# Designing an antibody Fv against ribosomal protein bS6

The target is bS6, a protein of the small ribosomal subunit, from Lactobacillus.

Target sequence: MTTKYEVTYIIKPDIDDEAKKAVVDKYDKLIADNGATMVESKDWGKRRFAYEINKYREGTYHIMTFTAEDANAVDEFGRLSRIDNQVLRSMTVKLDK

Starting VH and VL sequences: VH: EVQLVESGGGLVQPGGSLRLSCAASGLTFDVLGERWVRQAPGKGLEWVSLITDSGYTEYADSVKGRFIISRHNSKNILYLQMNSLRAEDTAVYFCARDLIGPEGIVWGQGTAVTVSA VL: DIQLTQSPSFLSASVGDRVTITCRASQGIDKYLAWYQQKPGRAPKLLIYAASRLKSGVPSRFSGSGSGTVFTLTISSLQPEDFATYYCQQHYSSRGTFGQGTKLEIK

Predicted complex (target, then binder):
């Protein structure tokens, strides 16, 4: 059974464009290497927060949409993004389609 | 297959220094995090340090200011420089790497460090 | 730091038994808890992460559950190769602390 996922993560605003691209490429590769098929990986741009997150008032939003047969890619993303100091926050939504 | 081999352990006097190395074979450059974990004789596992692909480092409070984690990217070697060693640093030191890919986390076999007068 | 406390610290059981090991975190860690198995003289082996996600190649008799602050590892029918020390580890933060361990030995 193929499930569609949407993962949103927020990158620190104070890293340069080259470092930001490296972060995005890293997580795009992580999704693919863990048994998922990427549908879309897009930059939603820098946005302000209602509250500070770890002393930041803004961050760069990135959204990955992908399909997978199981939760392996989502769970690996969760495991690894938690130790990545460049990621402020993430959330995952399981889409019903 | 990815394999990690630690080296540089040995006997050292209190106050001395030692540098541990962790060499990888079969590894690509797709490593997100690299860690040192130690285990004192007859005791449990203790996280020691982390370095991430961005160069961010973290240390356990018990070693902060004395230990320095680093890596040589082109040679795929992880280091732990241990200074001002104490008897309580006596342990087997393991390296581990968080791979981006299906292997997940890979561990080495450990290298023994004994700090004794 | 996030402290993890395992119970029991020591467990004696027979082949074929069902055993359960508990890990309690000093704060909420969502599902970000891993279980490791370690045999003497060997490196730790990852069994489970994200509380319940079985690592590829790990036998299905191992299972994990829990969220928040209380987590369990269950072995449904012990095999001779399962006698080892088990550690929980939080992967909620980069500091990756471990529980104190549970030694499981043959009765």
């Amino acid at each position: 059974m193929t499930t569609k996922y949407e993962v949103t993560y927020i990158i620190k605003p104070d890293i340069d464009d080259e470092a930001k691209k490296a972060v995005v490429d890293k997580y795009d590769k992580l999704i693919a290497d863990n048994g998922a098929t990427m549908v879309e990986s897009k930059d939603w741009g820098k946005r302000r927060f209602a509250y500070e997150i770890n002393k930041y008032r803004e961050g760069t939003y990135h959204i990955m949409t992908f399909t997978a047969e199981d939760a392996n890619a989502v769970d690996e993303f969760g495991r690894l993004s938690r130790i990545d100091n460049q990621v402020l926050r993430s959330m995952t939504v399981k889409l019903d389609k | 297959e990815v394999q990690l081999v630690e080296s540089g352990g040995g006997l050292v006097q209190p106050g001395g220094s030692l540098r541990l190395s962790c060499a990888a074979s079969g590894l690509t450059f797709d490593v997100l995090g690299e860690r040192w974990v130690r285990q004192a004789p007859g005791k449990g596992l203790e996280w020691v340090s982390l370095i991430t692909d961005s160069g961010y480092t973290e240390y356990a409070d018990s070693v902060k200011g004395r230990f320095i984690i680093s890596r040589h990217n082109s040679k795929n070697i992880l280091y732990l420089q241990m200074n001002s060693l104490r008897a309580e640093d006596t342990a087997v030191y393991f390296c581990a790497r968080d791979l981006i890919g299906p292997e997940g986390i890979v561990w080495g076999q450990g290298t023994a460090v004994t700090v004794s007068a | 730091d996030i402290q993890l406390t395992q119970s029991p610290s020591f467990l004696s059981a027979s082949v074929g038994d069902r055993v359960t090991i508990t890990c309690r975190a000093s704060q909420g860690i969502d599902k970000y808890l891993a279980w490791y198995q370690q045999k003497p003289g060997r490196a730790p082996k990852l069994l489970i992460y994200a509380a319940s996600r079985l690592k590829s190649g790990v036998p299905s008799r191992f299972s994990g559950s829990g969220s928040g602050t209380v987590f369990t590892l269950t072995i449904s029918s012990l095999q001779p190769e399962d006698f080892a020390t088990y550690y929980c580890q939080q992967h909620y933060s980069s500091r990756g602390t471990f529980g104190q361990g549970t030694k499981l030995e043959i009765k």

The site spans helical residues from Lys26 to Asn34 and from Asn72 to Ile83, and the loop from Asp84 to Gln86. It mixes basic side chains (Lys26, Arg79, Arg82), acidic ones (Asp33, Asp75, Glu76, Asp84) and hydrophobic ones (Leu30, Leu80, Ile83).

Binding has not been measured, and every structure and outcome here is a computed prediction. Each step mutates the baseline, the best design so far, and is compared with it. Binder residues are marked VH or VL and numbered sequentially along each chain; unmarked residues belong to the target.

## Step 1: VH Ile100 to Leu

Q: What happens when VH Ile100, in CDR-H3, becomes Leu?

A: The modelled interface is about as good as before, so the baseline stays. Both isomers rest against Lys26 and Leu30. Leu adds a backbone hydrogen bond to Asn34, which brings no evident advantage.

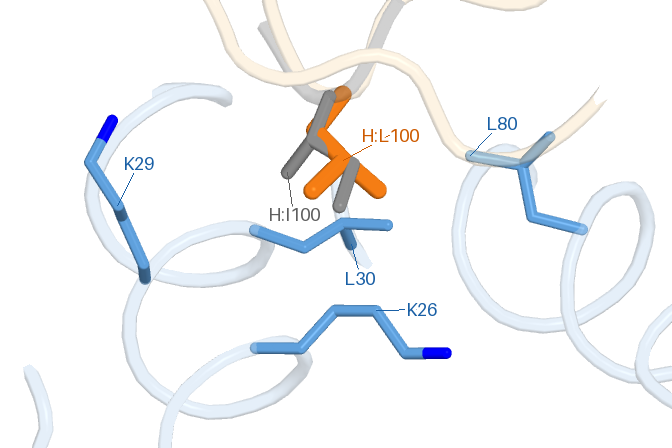
VH Ile100 to Leu with target Lys26, Lys29, Leu30 and Leu80, showing the old side chain in gray, the new one in orange and target residues in blue. Dashes in these pictures mark polar contacts in a single prediction; the text follows the consensus of the predictions, so the two can differ.

## Step 2: VH Thr52 to Trp

Q: How does the design fare with Trp in place of VH Thr52, in CDR-H2?

A: It is a poorer predicted binder, and Thr stays. Thr only grazes Ile83 and Asn85, whereas Trp lies against Ile83 and Asp84 and hydrogen-bonds to the latter. VL Tyr92 also gains a hydrogen bond to Arg82. However, VH Leu32 loses Tyr27 and Ile83, and VL Tyr49 loses its hydrogen bond to Glu76. The bulky ring probably makes its contacts by disturbing the fit elsewhere.

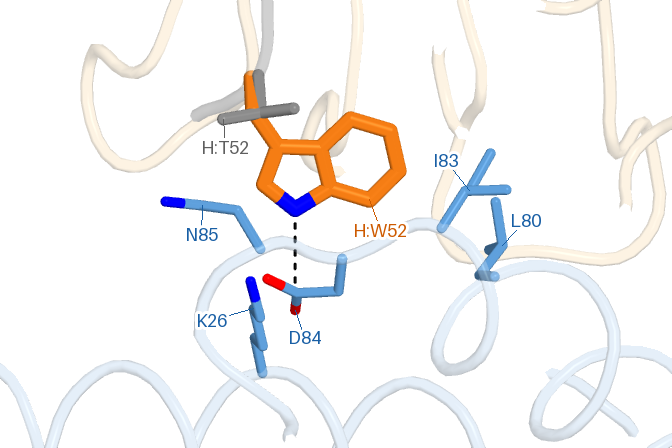
VH Thr52 to Trp with target Lys26, Leu80, Ile83, Asp84 and Asn85.

## Step 3: VH Pro102 to Asp

Q: What does changing VH Pro102, in CDR-H3, to Asp do?

A: The modelled interface deteriorates sharply, and the mutation is dropped. Pro sits against Asp33, while the variant cannot be placed reliably on the target. A carboxylate here may repel Asp33, and removing proline may also loosen the loop.

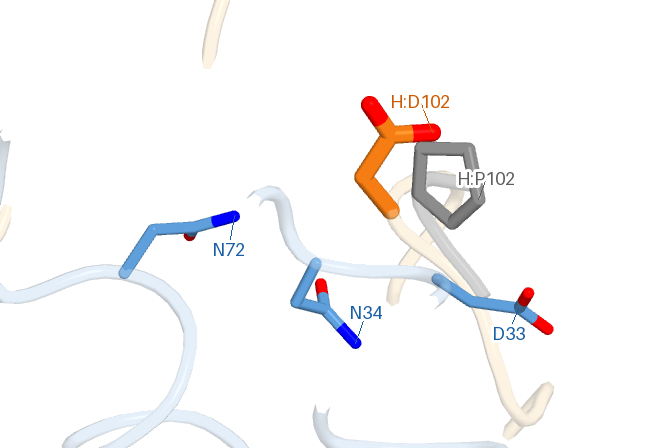
VH Pro102 to Asp with target Asp33, Asn34 and Asn72.

## Step 4: VL His91 to Arg

Q: What follows from replacing VL His91, in CDR-L3, with Arg?

A: This is expected to hurt badly, so His remains. His lies against Arg79, and with Arg no dependable binding mode emerges. A likely cause is the added positive charge facing Arg79, which already has VH Arg35 nearby.

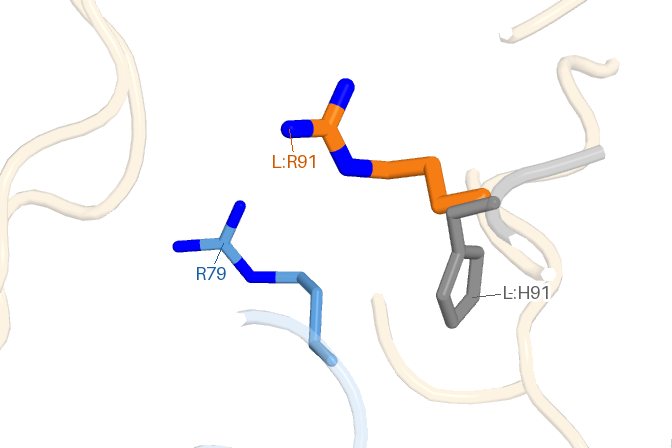
VL His91 to Arg with target Arg79.

## Step 5: VH Ile105 to Asn and VL Tyr92 to Pro

Q: How do VH Ile105 to Asn, in CDR-H3, and VL Tyr92 to Pro, in CDR-L3, work together?

A: The pair gives a much poorer predicted binder, and neither is kept. VH Ile105 brushes Arg79, while VL Tyr92 leans on Arg82 and makes a backbone hydrogen bond to it. The variant's position on the target is uncertain. Pro could distort its loop, or Asn could weaken hydrophobic packing, but their effects cannot be separated.

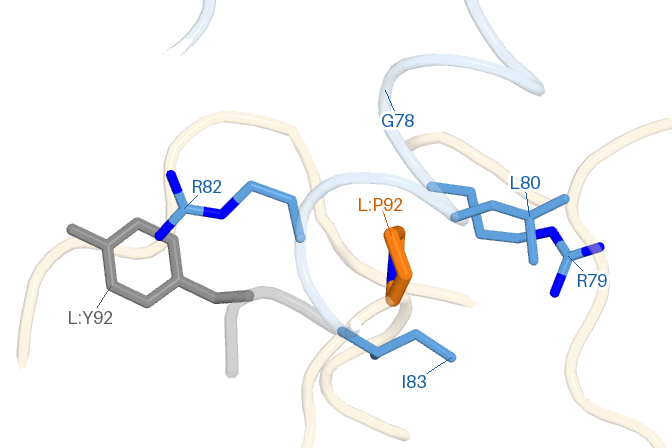
VL Tyr92 to Pro, overlaid on the earlier design's pose, with target Gly78, Arg79, Leu80, Arg82 and Ile83.

## Step 6: VH Leu32 to Phe

Q: What is the effect of turning VH Leu32, in CDR-H1, into Phe?

A: The predicted binding is essentially unchanged, and the baseline stands. Leu contacts Lys26, Tyr27 and Ile83. Phe keeps these and reaches Leu80 and Asp84, while VH Ile100 picks up Lys29. This patch seems to have room for a larger hydrophobic group without rewarding it.

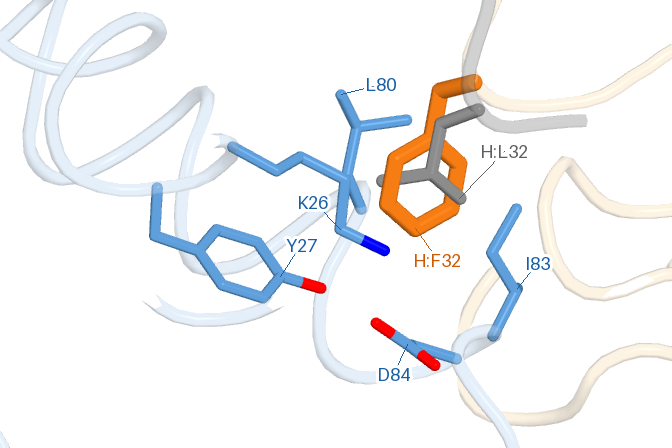
VH Leu32 to Phe with target Lys26, Tyr27, Leu80, Ile83 and Asp84.

## Step 7: VH Asp98 to Arg

Q: What happens if VH Asp98, in CDR-H3, becomes Arg?

A: The modelled interface deteriorates severely, so Asp stays. Asp forms a salt bridge with Arg79 and sits against Leu80 and Ile83. The variant has no trustworthy docked arrangement, plausibly because a long, repelling side chain replaces a short, attracting one.

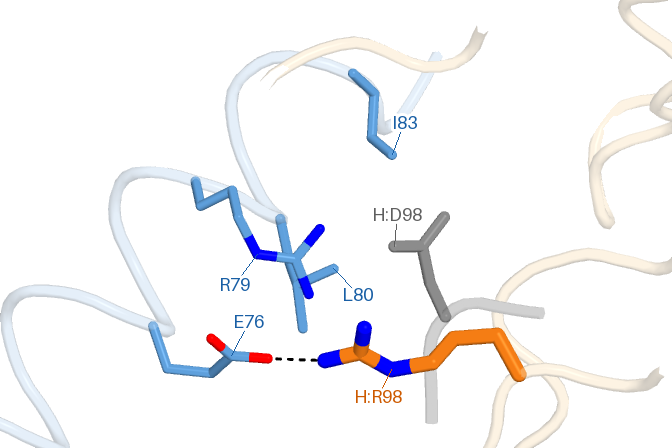
VH Asp98 to Arg with target Glu76, Arg79, Leu80 and Ile83.

## Step 8: VH Asp98 to Phe

Q: And if VH Asp98 becomes Phe?

A: The result is a far poorer predicted binder, and Asp again stays. Phe might suit Leu80 and Ile83, but it cannot form the salt bridge to Arg79, and the complex is not predicted with confidence. Taken together, the Arg and Phe variants suggest that this position needs negative charge, small size or both.

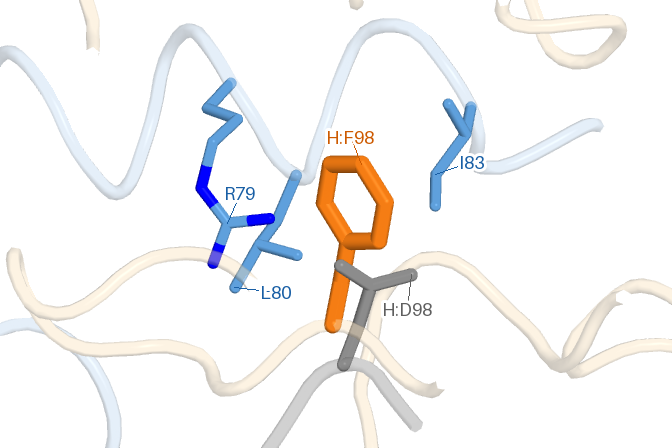
VH Asp98 to Phe, overlaid on the earlier design's pose, with target Arg79, Leu80 and Ile83.

## Step 9: VH Ile100 to Gln and VL Arg53 to Asn

Q: What comes of combining VH Ile100 to Gln with VL Arg53 to Asn, in CDR-L2?

A: The combination is expected to hurt greatly and is discarded. VH Ile100 covers Lys26 and Leu30. VL Arg53 touches Ala71, hydrogen-bonds to Asn72 and forms a salt bridge with Asp75. The variant finds no convincing placement. It gives up both a hydrophobic side chain and a charge pair, and either loss could be responsible.

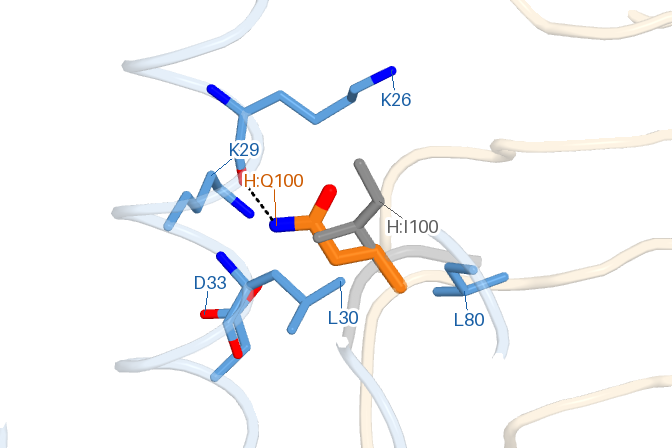
VH Ile100 to Gln with target Lys26, Lys29, Leu30, Asp33 and Leu80.

## Step 10: VH Leu32 to Ile and VL Tyr92 to Glu

Q: How does the design respond to VH Leu32 to Ile together with VL Tyr92 to Glu?

A: The modelled interface improves, and both mutations enter the baseline. VH Ile32 keeps Lys26 and Ile83 and trades Tyr27 for Leu80. VL Glu92 replaces the tyrosine's packing and backbone hydrogen bond with a salt bridge to Arg82. The charge pair is an appealing explanation, though this step alone cannot assign the credit.

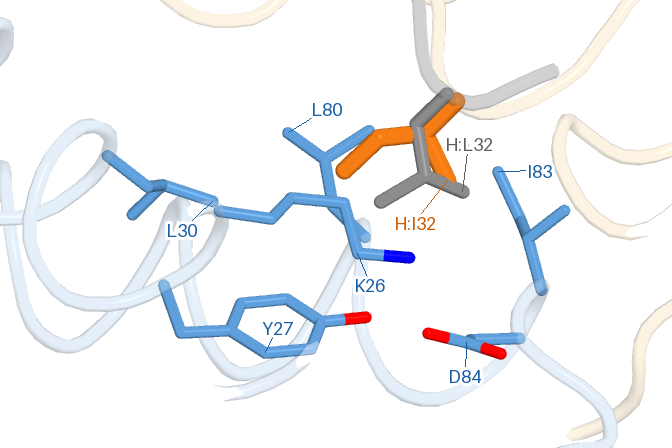
VH Leu32 to Ile with target Lys26, Tyr27, Leu30, Leu80, Ile83 and Asp84.

## Step 11: VH Ile100 to Leu

Q: What does VH Ile100 to Leu do on this baseline?

A: This time it gives a poorer predicted binder, so Ile is retained. Ile now contacts Lys26, Leu30 and Asp33. Leu exchanges Asp33 for Lys29, and VL Tyr49 no longer packs against Glu76. These small shifts do not clearly explain the result, but a mutation that is neutral in one background can evidently carry a cost in another.

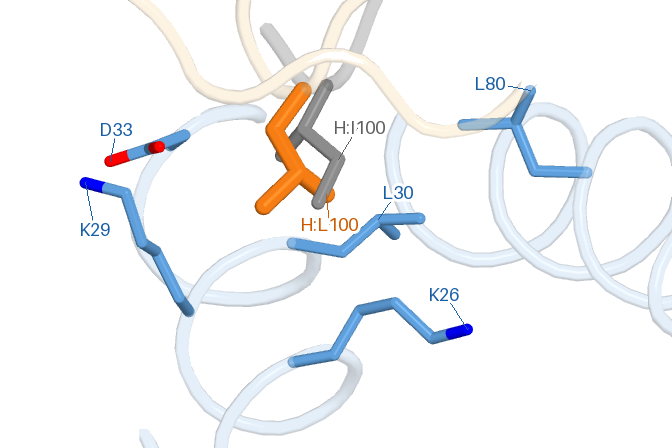
VH Ile100 to Leu with target Lys26, Lys29, Leu30, Asp33 and Leu80.

## Step 12: VH Asp53 to Thr

Q: What is the outcome when Thr replaces VH Asp53, in CDR-H2?

A: The modelled interface deteriorates markedly, and Asp remains. Asp forms a salt bridge with Lys26 but also lies near the like-charged Asp84. Neutral Thr would remove both the attraction and the repulsion, and it leaves the binding mode unresolved. The attraction to Lys26 appears to matter more.

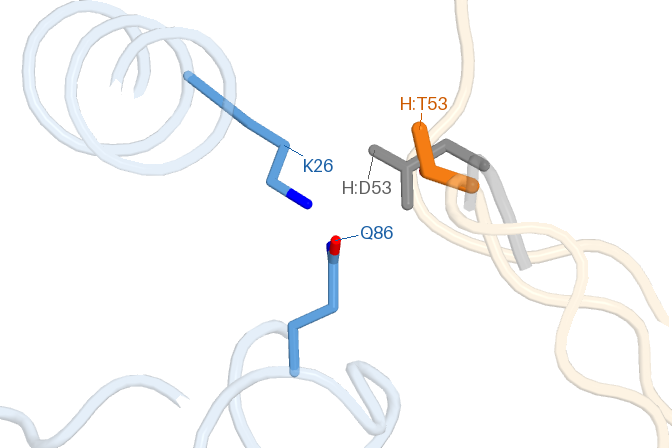
VH Asp53 to Thr, overlaid on the earlier design's pose, with target Lys26 and Gln86.

## Step 13: VL Tyr49 to Thr

Q: What happens when the framework residue VL Tyr49 becomes Thr?

A: The design is a better predicted binder and becomes the baseline. Tyr lies across Asp75, Glu76 and Arg79 and hydrogen-bonds to Glu76, whereas Thr only skims Glu76. Meanwhile VH Ile105 and VL Tyr32 settle against Arg79, and VH Ile100 reaches Lys29. Removing the ring may let neighbouring residues fit the target more closely.

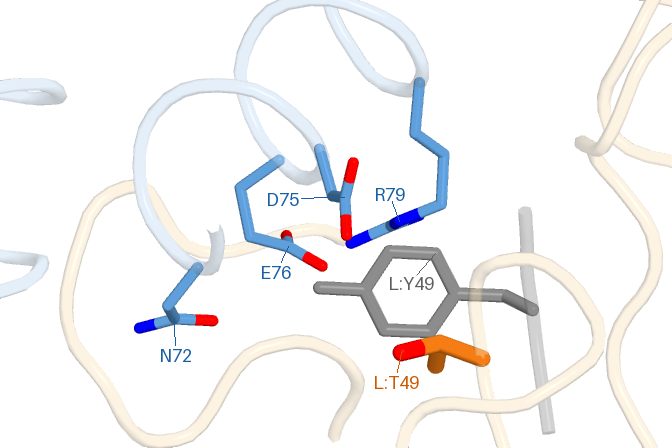
VL Tyr49 to Thr with target Asn72, Asp75, Glu76 and Arg79.

## Step 14: VH Ser54 to Arg and VL Ser93 to His

Q: What results from VH Ser54 to Arg, in CDR-H2, with VL Ser93 to His, in CDR-L3?

A: Together they are expected to hurt considerably, so both serines stay. VH Ser54 hydrogen-bonds to Asn85 and touches Gln86. Arg moves the hydrogen bond to Gln86 and extends to Ala19. At VL position 93, a faint contact with Ile83 becomes a faint one with Arg82. VH Leu50 gains contact with Ile83, and VH Thr52 a hydrogen bond to Asn85. The contacts do not account for so large a decline, and neither mutation can be singled out.

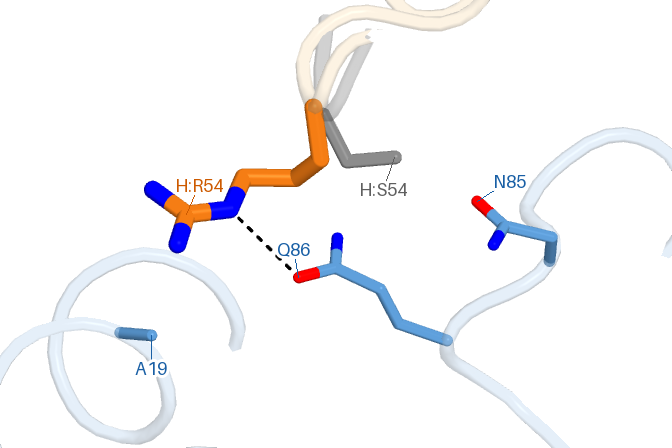
VH Ser54 to Arg with target Ala19, Asn85 and Gln86.

## Step 15: VH Thr52 to Arg

Q: How does Arg fare in place of VH Thr52?

A: It makes a much poorer predicted binder and is not adopted. Thr sits lightly beside Ile83 and Asn85, and with Arg there is no reliable model of the complex. Since Trp also sets the design back, limited room is a reasonable inference, even with Asp84 nearby as a possible charge partner.

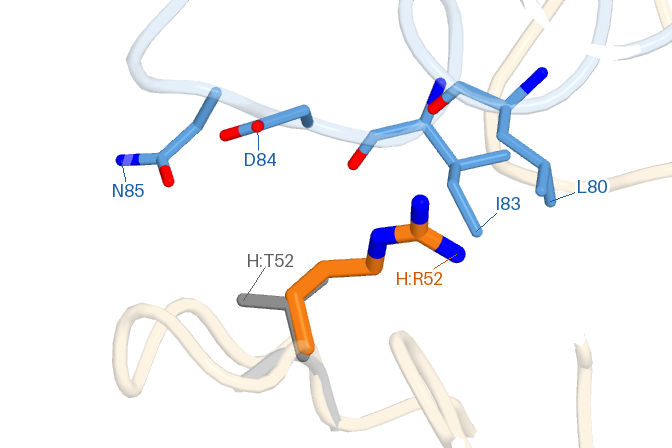
VH Thr52 to Arg, overlaid on the earlier design's pose, with target Leu80, Ile83, Asp84 and Asn85.

## Step 16: VH Ile32 to Leu

Q: What happens when VH Ile32 returns to Leu?

A: The modelled interface holds about level, and the baseline keeps Ile. Here both residues contact Lys26, Tyr27, Leu80 and Ile83, although with Leu, VH Asp53 loses its packing against Lys26 and VH Ile100 loses Lys29. The tie points to VL Glu92 as the main contributor in step 10, though the background has since changed.

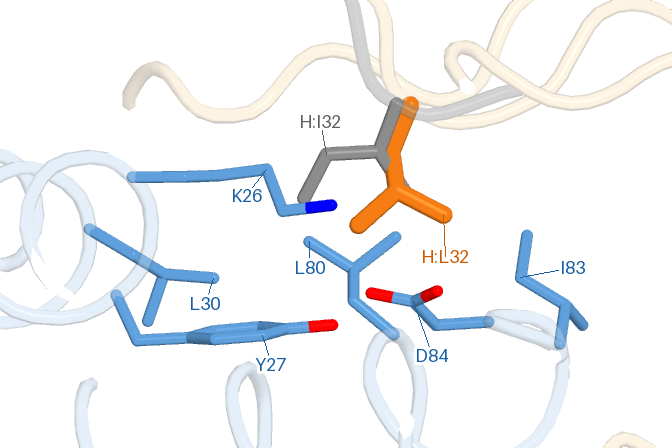
VH Ile32 to Leu with target Lys26, Tyr27, Leu30, Leu80, Ile83 and Asp84.

## Step 17: VL His91 to Glu

Q: What does replacing VL His91 with Glu do?

A: It is expected to help, and Glu joins the baseline. Glu stays against Arg79, as His does, and adds a salt bridge to it. VH Leu50 gains Ile83, while VH Ile32 and VH Asp98 lose it and VH Ile105 loses Arg79. The opposite outcomes of Glu and Arg here suggest that charge is the deciding property.

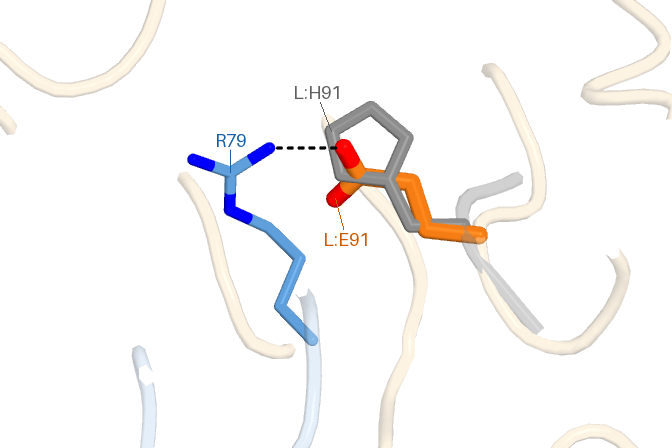
VL His91 to Glu with target Arg79.

## The final design

The best design overall is the one from step 17, carrying VH Leu32 to Ile, VL Tyr49 to Thr, VL His91 to Glu and VL Tyr92 to Glu. It is a far better predicted binder than the starting Fv, and its interface is modelled with confidence.

Final sequences: VH: EVQLVESGGGLVQPGGSLRLSCAASGLTFDVIGERWVRQAPGKGLEWVSLITDSGYTEYADSVKGRFIISRHNSKNILYLQMNSLRAEDTAVYFCARDLIGPEGIVWGQGTAVTVSA VL: DIQLTQSPSFLSASVGDRVTITCRASQGIDKYLAWYQQKPGRAPKLLITAASRLKSGVPSRFSGSGSGTVFTLTISSLQPEDFATYYCQQEESSRGTFGQGTKLEIK

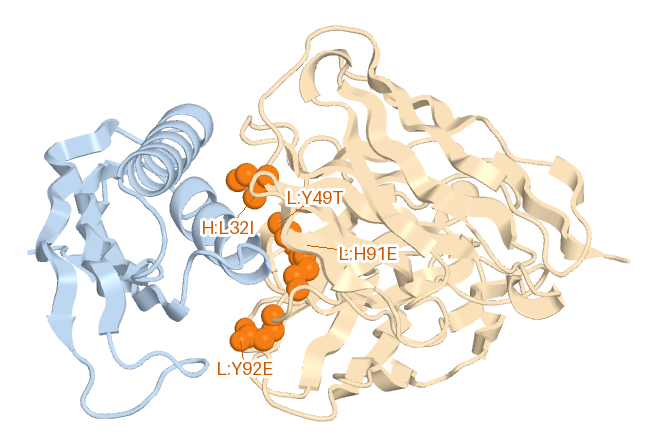
The final complex, with the target in pale blue, the binder in pale orange and side chains that differ from the start as orange spheres.

## What this target wants from a binder

Above all, the predictions favor acidic side chains facing the target's basic ones: VH Asp98 and VL Glu91 at Arg79, VL Glu92 at Arg82, and VH Asp53 at Lys26. In the other direction, VL Lys31 and VL Arg53 pair with Asp75, though neither is tested alone.

They also favor hydrophobic residues against the helices. VH position 32, by Leu80, tolerates Leu, Ile or Phe, while Ile is the safer choice at VH position 100, by Leu30. A small residue, Thr, is preferred to Tyr at VL position 49, and Pro to Asp at VH position 102.

The predictions argue against added positive charge facing Arg79, removing the acid at VH positions 53 or 98, and bulky side chains at VH position 52. Extra contacts alone do not make a better predicted binder; matching charge and leaving neighbours room to fit appear to count for more.